# Reading a minibinder's interface with a Rhodococcus DUF1036 protein

A phenylalanine on a target loop sits at the centre of this site, with side chains from two binder helices gathered around it. The target is a DUF1036 domain-containing protein from Rhodococcus, possibly just one domain of it, and its partner is a 72-residue minibinder.

Target sequence: MGLFFRNRTGESVWVAYAYSSPGCPDGGDWAKKGWWRLTPGATAKVRSGFVGGSKFFFYAHGEGGSPEWSGPFVTNLPQQAFDWCWNTAGSSGTNRGLQKLIVPTTSLDHTVVFS

Starting binder: DQRELERDHRDLARGIRYRARILRRRGLESARFHRIMRSFDRLMARGDASPADVAALLSLVRQLAAIIEEND

Predicted starting complex, target first:
């Protein structure tokens, strides 16, 4: 069981995602984690366990910054690997809009496909 | 196969505890929540990774997930 990202594009894709983290030290209840680099055709399991009915957010971009998978939920993302509370910002980070994902309650796992 | 049942049992129990944390943090400890957690405690007391107990844990985690979704 888990949350997966799969790259069906012809280039590498960089992925970050956000998940519920009750009582995160920033005073909120969300955390964000990156990066997974997905070569063409690769699949990564970013989260183990039951994901049905859960809400996540994600951001991804191709190797050169395009294509981009984004949305309206803005947070600061650094270029290096991170595991931060949502409201944490790095001095060299970039504000990016994340896309919301709601996993159906009936799902045992879920895969987001980049194509 | 028995290793997979044990993994699923652990994963579902962890999923239940995680969702209980979310619901407690949000002040959503209804009578329905408490019934689910009593059933969870009984299953944990058995300590059994049978297909029946894994299926029961899956039902409980889905019920907690539904409470979270209803209150989003």

That phenylalanine is Phe50, and the binder meets it with Leu12 and Arg19 from helix 1 and Leu58, Val61 and Arg62 from helix 3. Helix 1 also runs past target Met1, Pro22 and Asp29, while helix 3 reaches target Thr105, Thr106 and Leu108.

Each variant is made from the best design so far, called the baseline, and compared with it. However plausible they seem, the structures and binding effects here are computed, not measured.

## Helix 1 and the surrounding scaffold

Q: Assuming the R19L variant were built, would it beat the baseline at binding the target?

A: Probably not; it is predicted to fall far short. Binder Arg19 rests against target Phe50 and hydrogen-bonds to its backbone and to Ser54. A leucine side chain cannot donate hydrogen bonds, which may be why no reliable bound structure emerges.

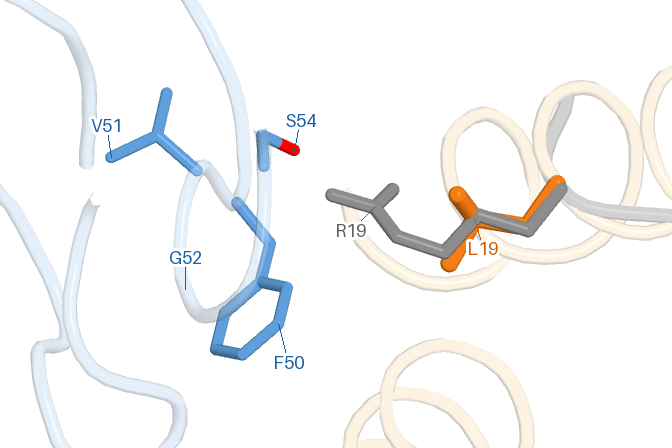
R19L laid onto the earlier pose, with the old side chain gray, the new one orange, and target Phe50, Gly52 and Ser54 blue. In every panel, a dashed line is a polar contact in that particular model; a bond that most other predictions lack is treated as absent in the text.

Q: Does R25Q hurt the binder's predicted binding?

A: Yes, badly. Further along helix 1, Arg25 touches target Pro22 and forms a salt bridge with Asp29. With glutamine, the binder has no convincing placement, suggesting that a neutral amide cannot stand in for the charge pair.

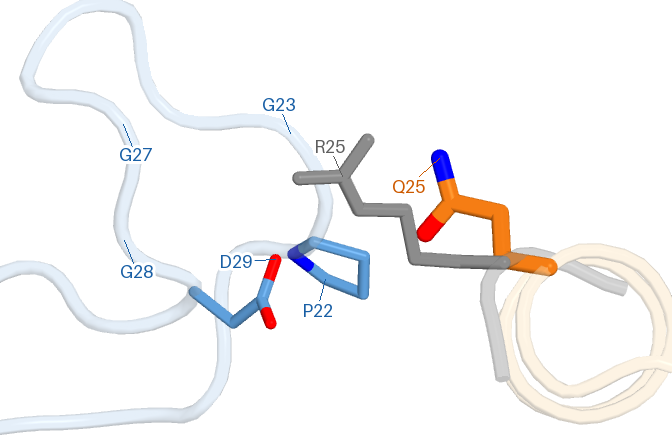
R25Q beside target Pro22, Gly28 and Asp29.

Q: Can you tell whether D53S improves or worsens binding to the target?

A: It improves predicted binding and joins the baseline. Neither aspartate nor serine at this helix 3 position keeps in touch with the target, so the contacts do not explain the gain.

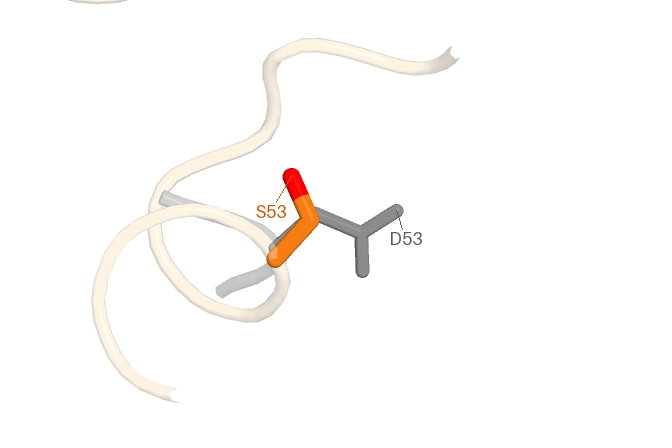
D53S, with no target residue near enough to draw.

Q: Is the R19T/I22N/R62N variant predicted to strengthen or weaken binding?

A: It is predicted to weaken it greatly. In the baseline, binder Arg19 hydrogen-bonds to target Phe50, Gly52 and Ser54, binder Ile22 leans on target Pro22, and binder Arg62 bonds to the backbone of target Thr105 and Thr106. The small polar replacements yield no dependable complex, and their separate effects cannot be told apart.

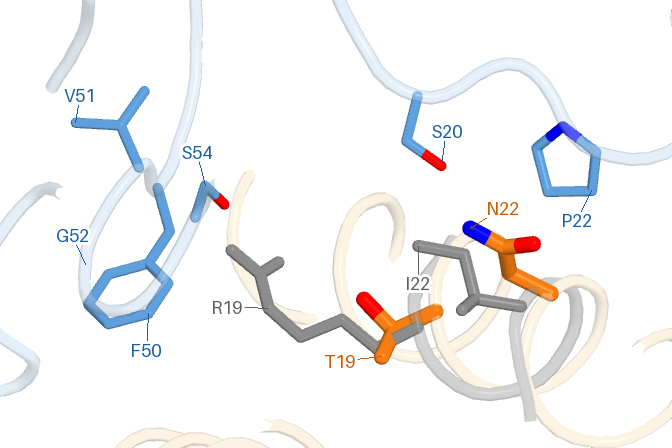
R19T and I22N laid onto the earlier pose, near target Pro22, Phe50 and Ser54.

Q: Assume E4K/H9F/Y18R were introduced. Is binding predicted to drop?

A: No, it is predicted to rise, and all three helix 1 substitutions are kept. Positions 4 and 9 have no lasting target contact before or after. Tyr18 touches target Ser20 and bonds to its backbone, whereas Arg18 bonds to the backbone of target Ser48 and lies against Arg47, despite their like charges. Binder Asp11 also gains hydrogen bonds to the backbone of target Met1 and Phe50. The helix may be better seated, but no single substitution can take the credit.

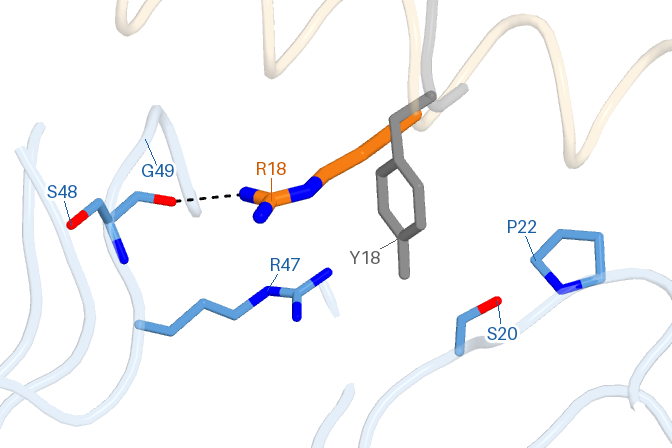
Y18R among target Ser20, Arg47 and Ser48.

Q: Were the binder to carry S50T, how would it fare relative to the baseline?

A: It would likely be on par, so serine stays. This binder loop position makes no persistent target contact with either residue, and threonine's extra methyl group appears to matter little.

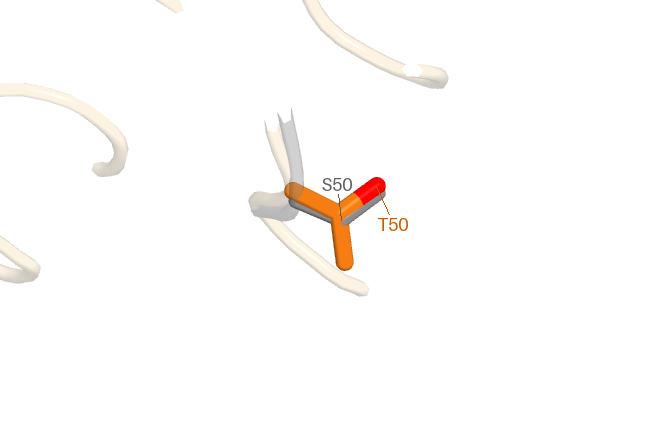
S50T, with no target residue close enough to show.

## The Phe50 loop and its neighbours

Q: If R18E/R19I/D72N were built, would it bind better than the baseline?

A: Probably not; predicted binding is far worse, with no credible docked arrangement. The binder gives up Arg18 by target Ser48, Arg19 at the Phe50 loop, and a salt bridge that its terminal Asp72 now makes with target Lys55. Isoleucine at 19 plausibly repeats leucine's problem, though this variant does not isolate it.

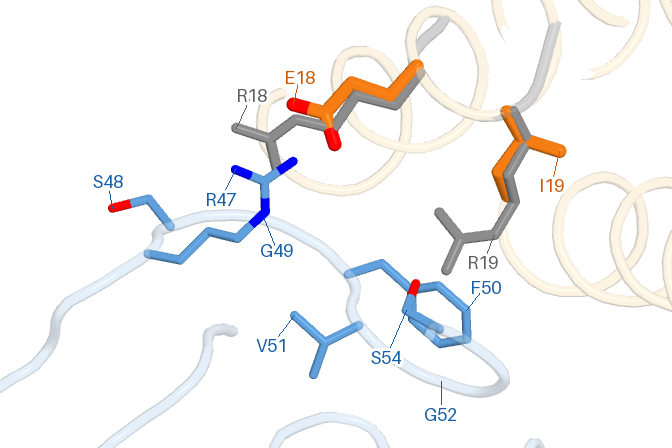
R18E and R19I laid onto the earlier pose, beside target Arg47, Ser48, Phe50 and Ser54.

Q: Does R19K hurt the binder's predicted binding?

A: No, it helps, and Lys19 enters the baseline. Lysine still lies against target Phe50 and hydrogen-bonds to Ser54 and the Gly52 backbone. The bond from this position to the Phe50 backbone goes, as does binder Ile22's contact with target Pro22. A long chain with a positive tip seems to preserve what matters, but the contacts do not show why lysine outdoes arginine.

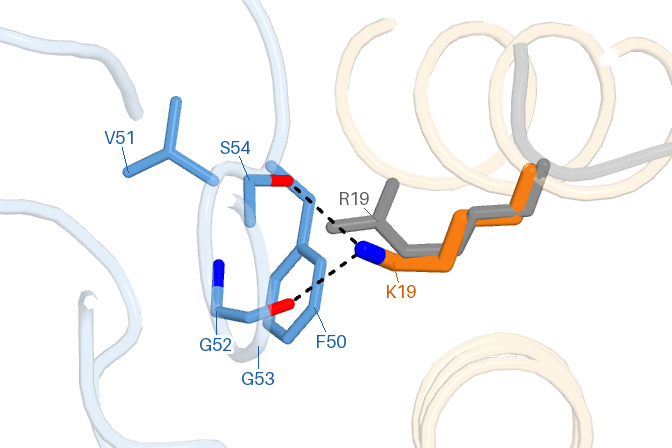
R19K against target Phe50, Gly52 and Ser54.

Q: Would you expect V61Y to improve or worsen binding?

A: It worsens predicted binding sharply. Val61 on helix 3 sits against target Phe50. Tyrosine keeps that contact, reaches Gly52 and hydrogen-bonds to the backbone of both. Meanwhile, binder Asp11 loses its bonds to target Met1 and Phe50, and binder Leu12 parts from Met1. The larger ring may gain its local contacts by shifting how helix 1 sits.

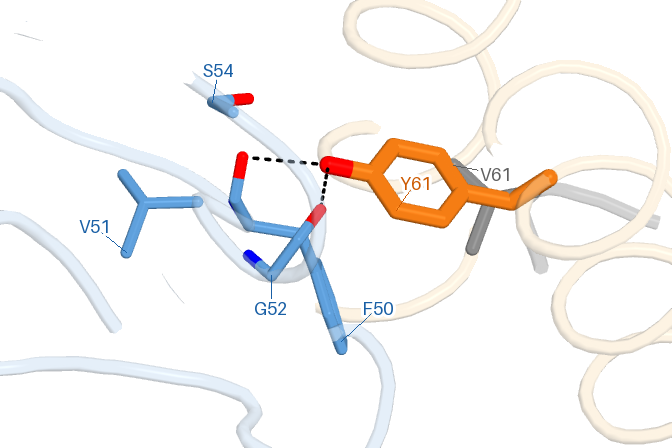
V61Y next to target Phe50 and Gly52.

Q: Is the K19S variant predicted to strengthen or weaken binding?

A: It is predicted to weaken it severely, leaving no trustworthy bound structure. Serine can form hydrogen bonds, but it is uncharged and probably too short to reach from helix 1 to target Gly52 and Ser54, or to lie along Phe50 as lysine does.

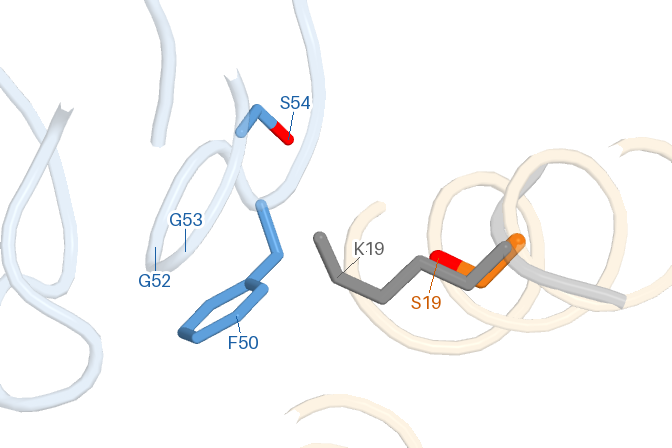
K19S laid onto the earlier pose, facing target Phe50, Gly52 and Ser54.

Q: Suppose D72H were introduced. Is binding predicted to drop?

A: No, it is predicted to stay level, and the baseline keeps Asp72. Histidine at the binder's tail loses the salt bridge to target Lys55 and finds no stable replacement. Charge pairs at flexible chain ends often contribute little, which may be the case here.

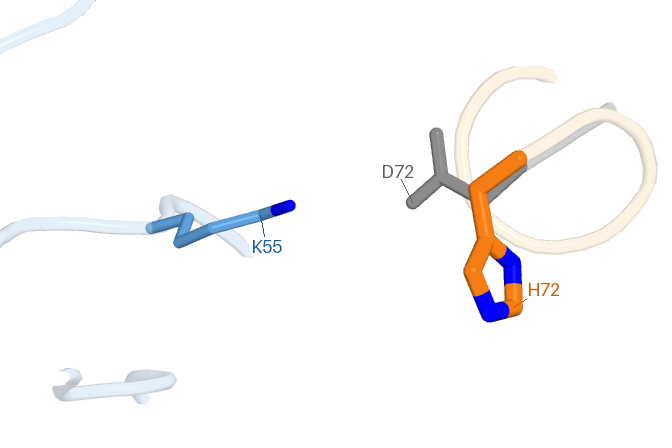
D72H with target Lys55.

## From the Pro22 loop to Met1

Q: Were the binder to carry R21W, how would it fare against the target?

A: Likely worse than the baseline. Arg21 on helix 1 touches target Pro22 and bonds to its backbone, while tryptophan lies against Ser21 and Pro22 without that bond. Binder Ile22 regains Pro22, but binder Arg62 no longer nestles against target Thr106. Binder Arg25 trades its salt bridge with target Asp29 for backbone bonds to Pro22 and Gly23, an exchange that may account for part of the decline.

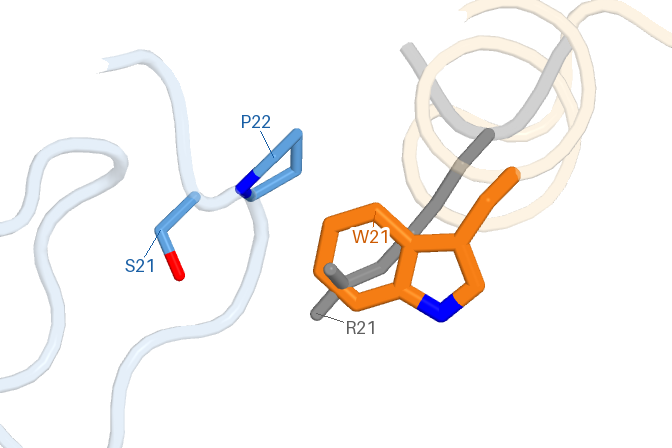
R21W beside target Ser21 and Pro22.

Q: Assuming the K19Q variant were built, would it beat the baseline?

A: Probably not; its predicted binding is much weaker. The binder adopts a different pose, in which position 19 leaves target Phe50, Gly52 and Ser54. Gln19 instead touches target Met1 and Leu108, bonding to the Met1 backbone and Asp109. A shorter, neutral hydrogen-bond donor apparently cannot hold the original arrangement.

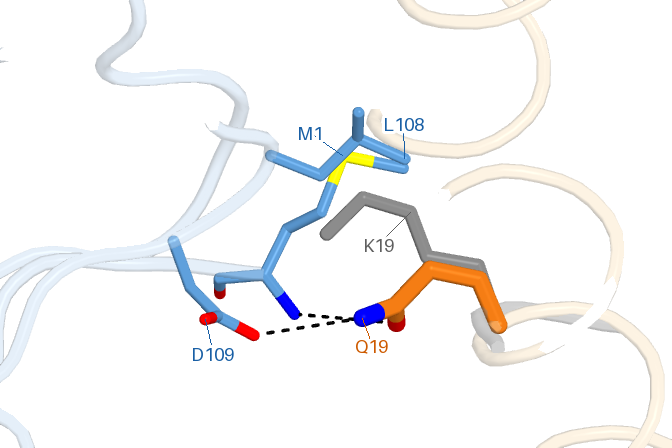
K19Q with the old binder laid onto the new pose, near target Met1, Leu108 and Asp109.

Q: Does L12P/R21Y/R25K hurt predicted binding?

A: Yes, heavily, and the binder's placement becomes uncertain. In the baseline, Leu12 touches target Met1 and Phe50, while binder Arg21 and Arg25 hold the loop carrying target Pro22 and Asp29. Proline tends to break helices and is a natural suspect, but the other substitutions may contribute, even though lysine retains a positive charge.

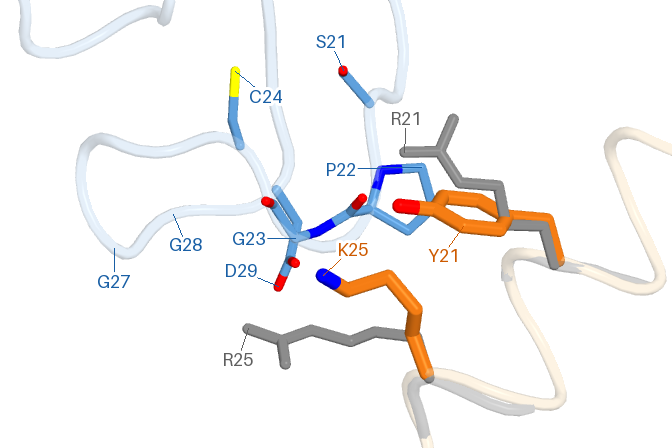
R21Y and R25K laid onto the earlier pose, by target Ser21, Pro22 and Asp29.

Q: Can you tell whether D8G/L12Q/V61S improves or worsens binding?

A: It greatly worsens predicted binding, and no well-defined complex results. Binder Asp8 and Leu12 normally cover target Met1, while Leu12 and Val61 flank target Phe50. Glycine removes a side chain and can loosen a helix, and glutamine and serine make a greasy patch polar. Any of these could underlie the loss.

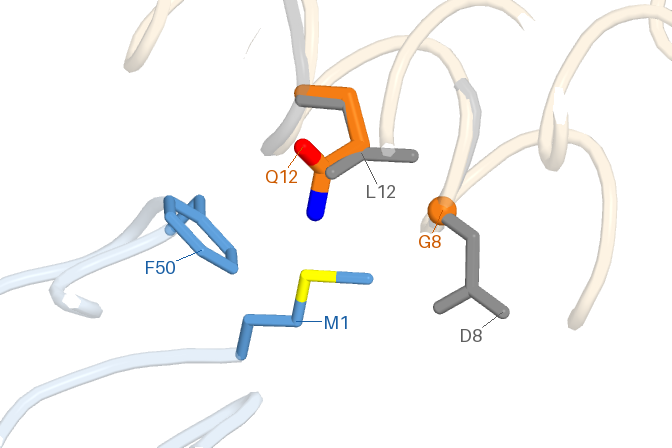
D8G and L12Q laid onto the earlier pose, with target Met1 and Phe50.

## The stretch from Arg47 to Phe50

Q: Is the R18S variant predicted to strengthen or weaken binding?

A: It is predicted to weaken it. Binder Arg18 runs alongside target Arg47 and bonds to the Ser48 backbone, whereas serine only grazes Arg47. Reach from helix 1 seems to be worth more here than relief from a neighbouring positive charge.

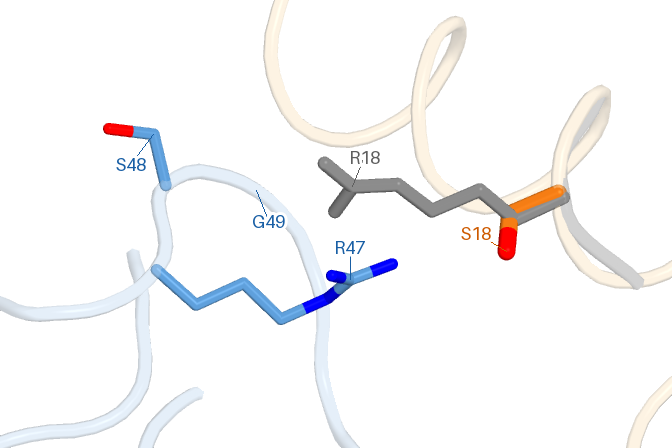
R18S near target Arg47, Ser48 and Gly49.

Q: Assume D11T were introduced. Is binding predicted to drop?

A: Yes, it is predicted to drop steeply. Threonine at this helix 1 position still touches target Met1 and Gly49, but Asp11's hydrogen bonds to the Met1 and Phe50 backbones disappear, and binder Arg18 no longer rests on target Arg47. Because the Phe50 bond joins backbone to backbone, its loss suggests that the branched side chain changes how the helix approaches the loop.

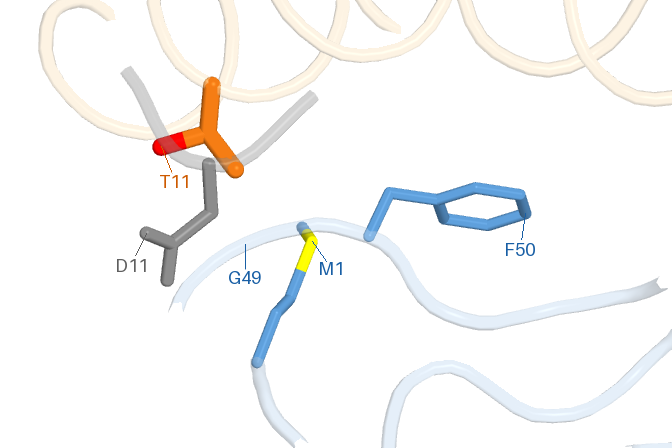
D11T among target Met1, Gly49 and Phe50.

Q: Were the binder to carry V61F, how would it compare with the baseline?

A: Likely far worse. Valine on helix 3 fits against target Phe50, but with phenylalanine no reliable binding mode appears. Taken with the tyrosine result, this suggests there is too little room for an aromatic ring.

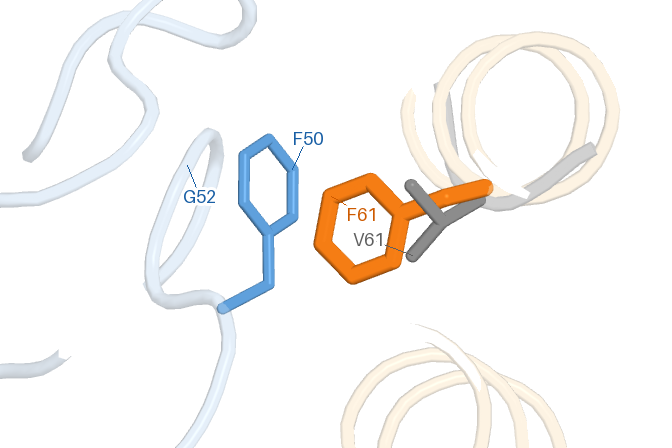
V61F beside target Phe50 and Gly52.

## What this target wants from a binder

The best design carries E4K/H9F/Y18R/R19K/D53S. It is predicted to bind far better than the starting binder, and its interface is modelled with confidence.

Final binder: DQRKLERDFRDLARGIRRKARILRRRGLESARFHRIMRSFDRLMARGDASPASVAALLSLVRQLAAIIEEND

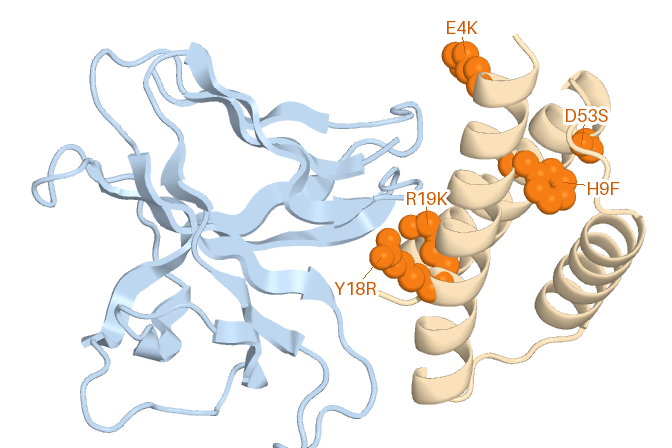
The whole final complex, with the target pale blue, the binder pale orange and the side chains that differ from the start as orange spheres.

The predictions favor a long, positive side chain at binder position 19, lysine ahead of arginine, lying along target Phe50 and bonding to Gly52 and Ser54. They also favor binder Asp11 by the backbone of target Met1 and Phe50, and a compact Val61 against Phe50. Binder Leu12 and Leu58 complete that hydrophobic patch and Arg62 bonds to target Thr105 and Thr106, though none of these three is tested alone.

Along helix 1, the predictions favor Arg25 paired with target Asp29, Arg21 at target Pro22, and Arg18 reaching target Ser48. The tail's salt bridge to target Lys55 looks dispensable.

They argue against uncharged residues at binder position 19, glutamine at 25, threonine at 11, serine at 18, tryptophan at 21 and aromatic rings at 61. The bulky substitutions also carry a wider lesson: a side chain can add contacts of its own while the binder loses others, so judge each change across the whole predicted interface.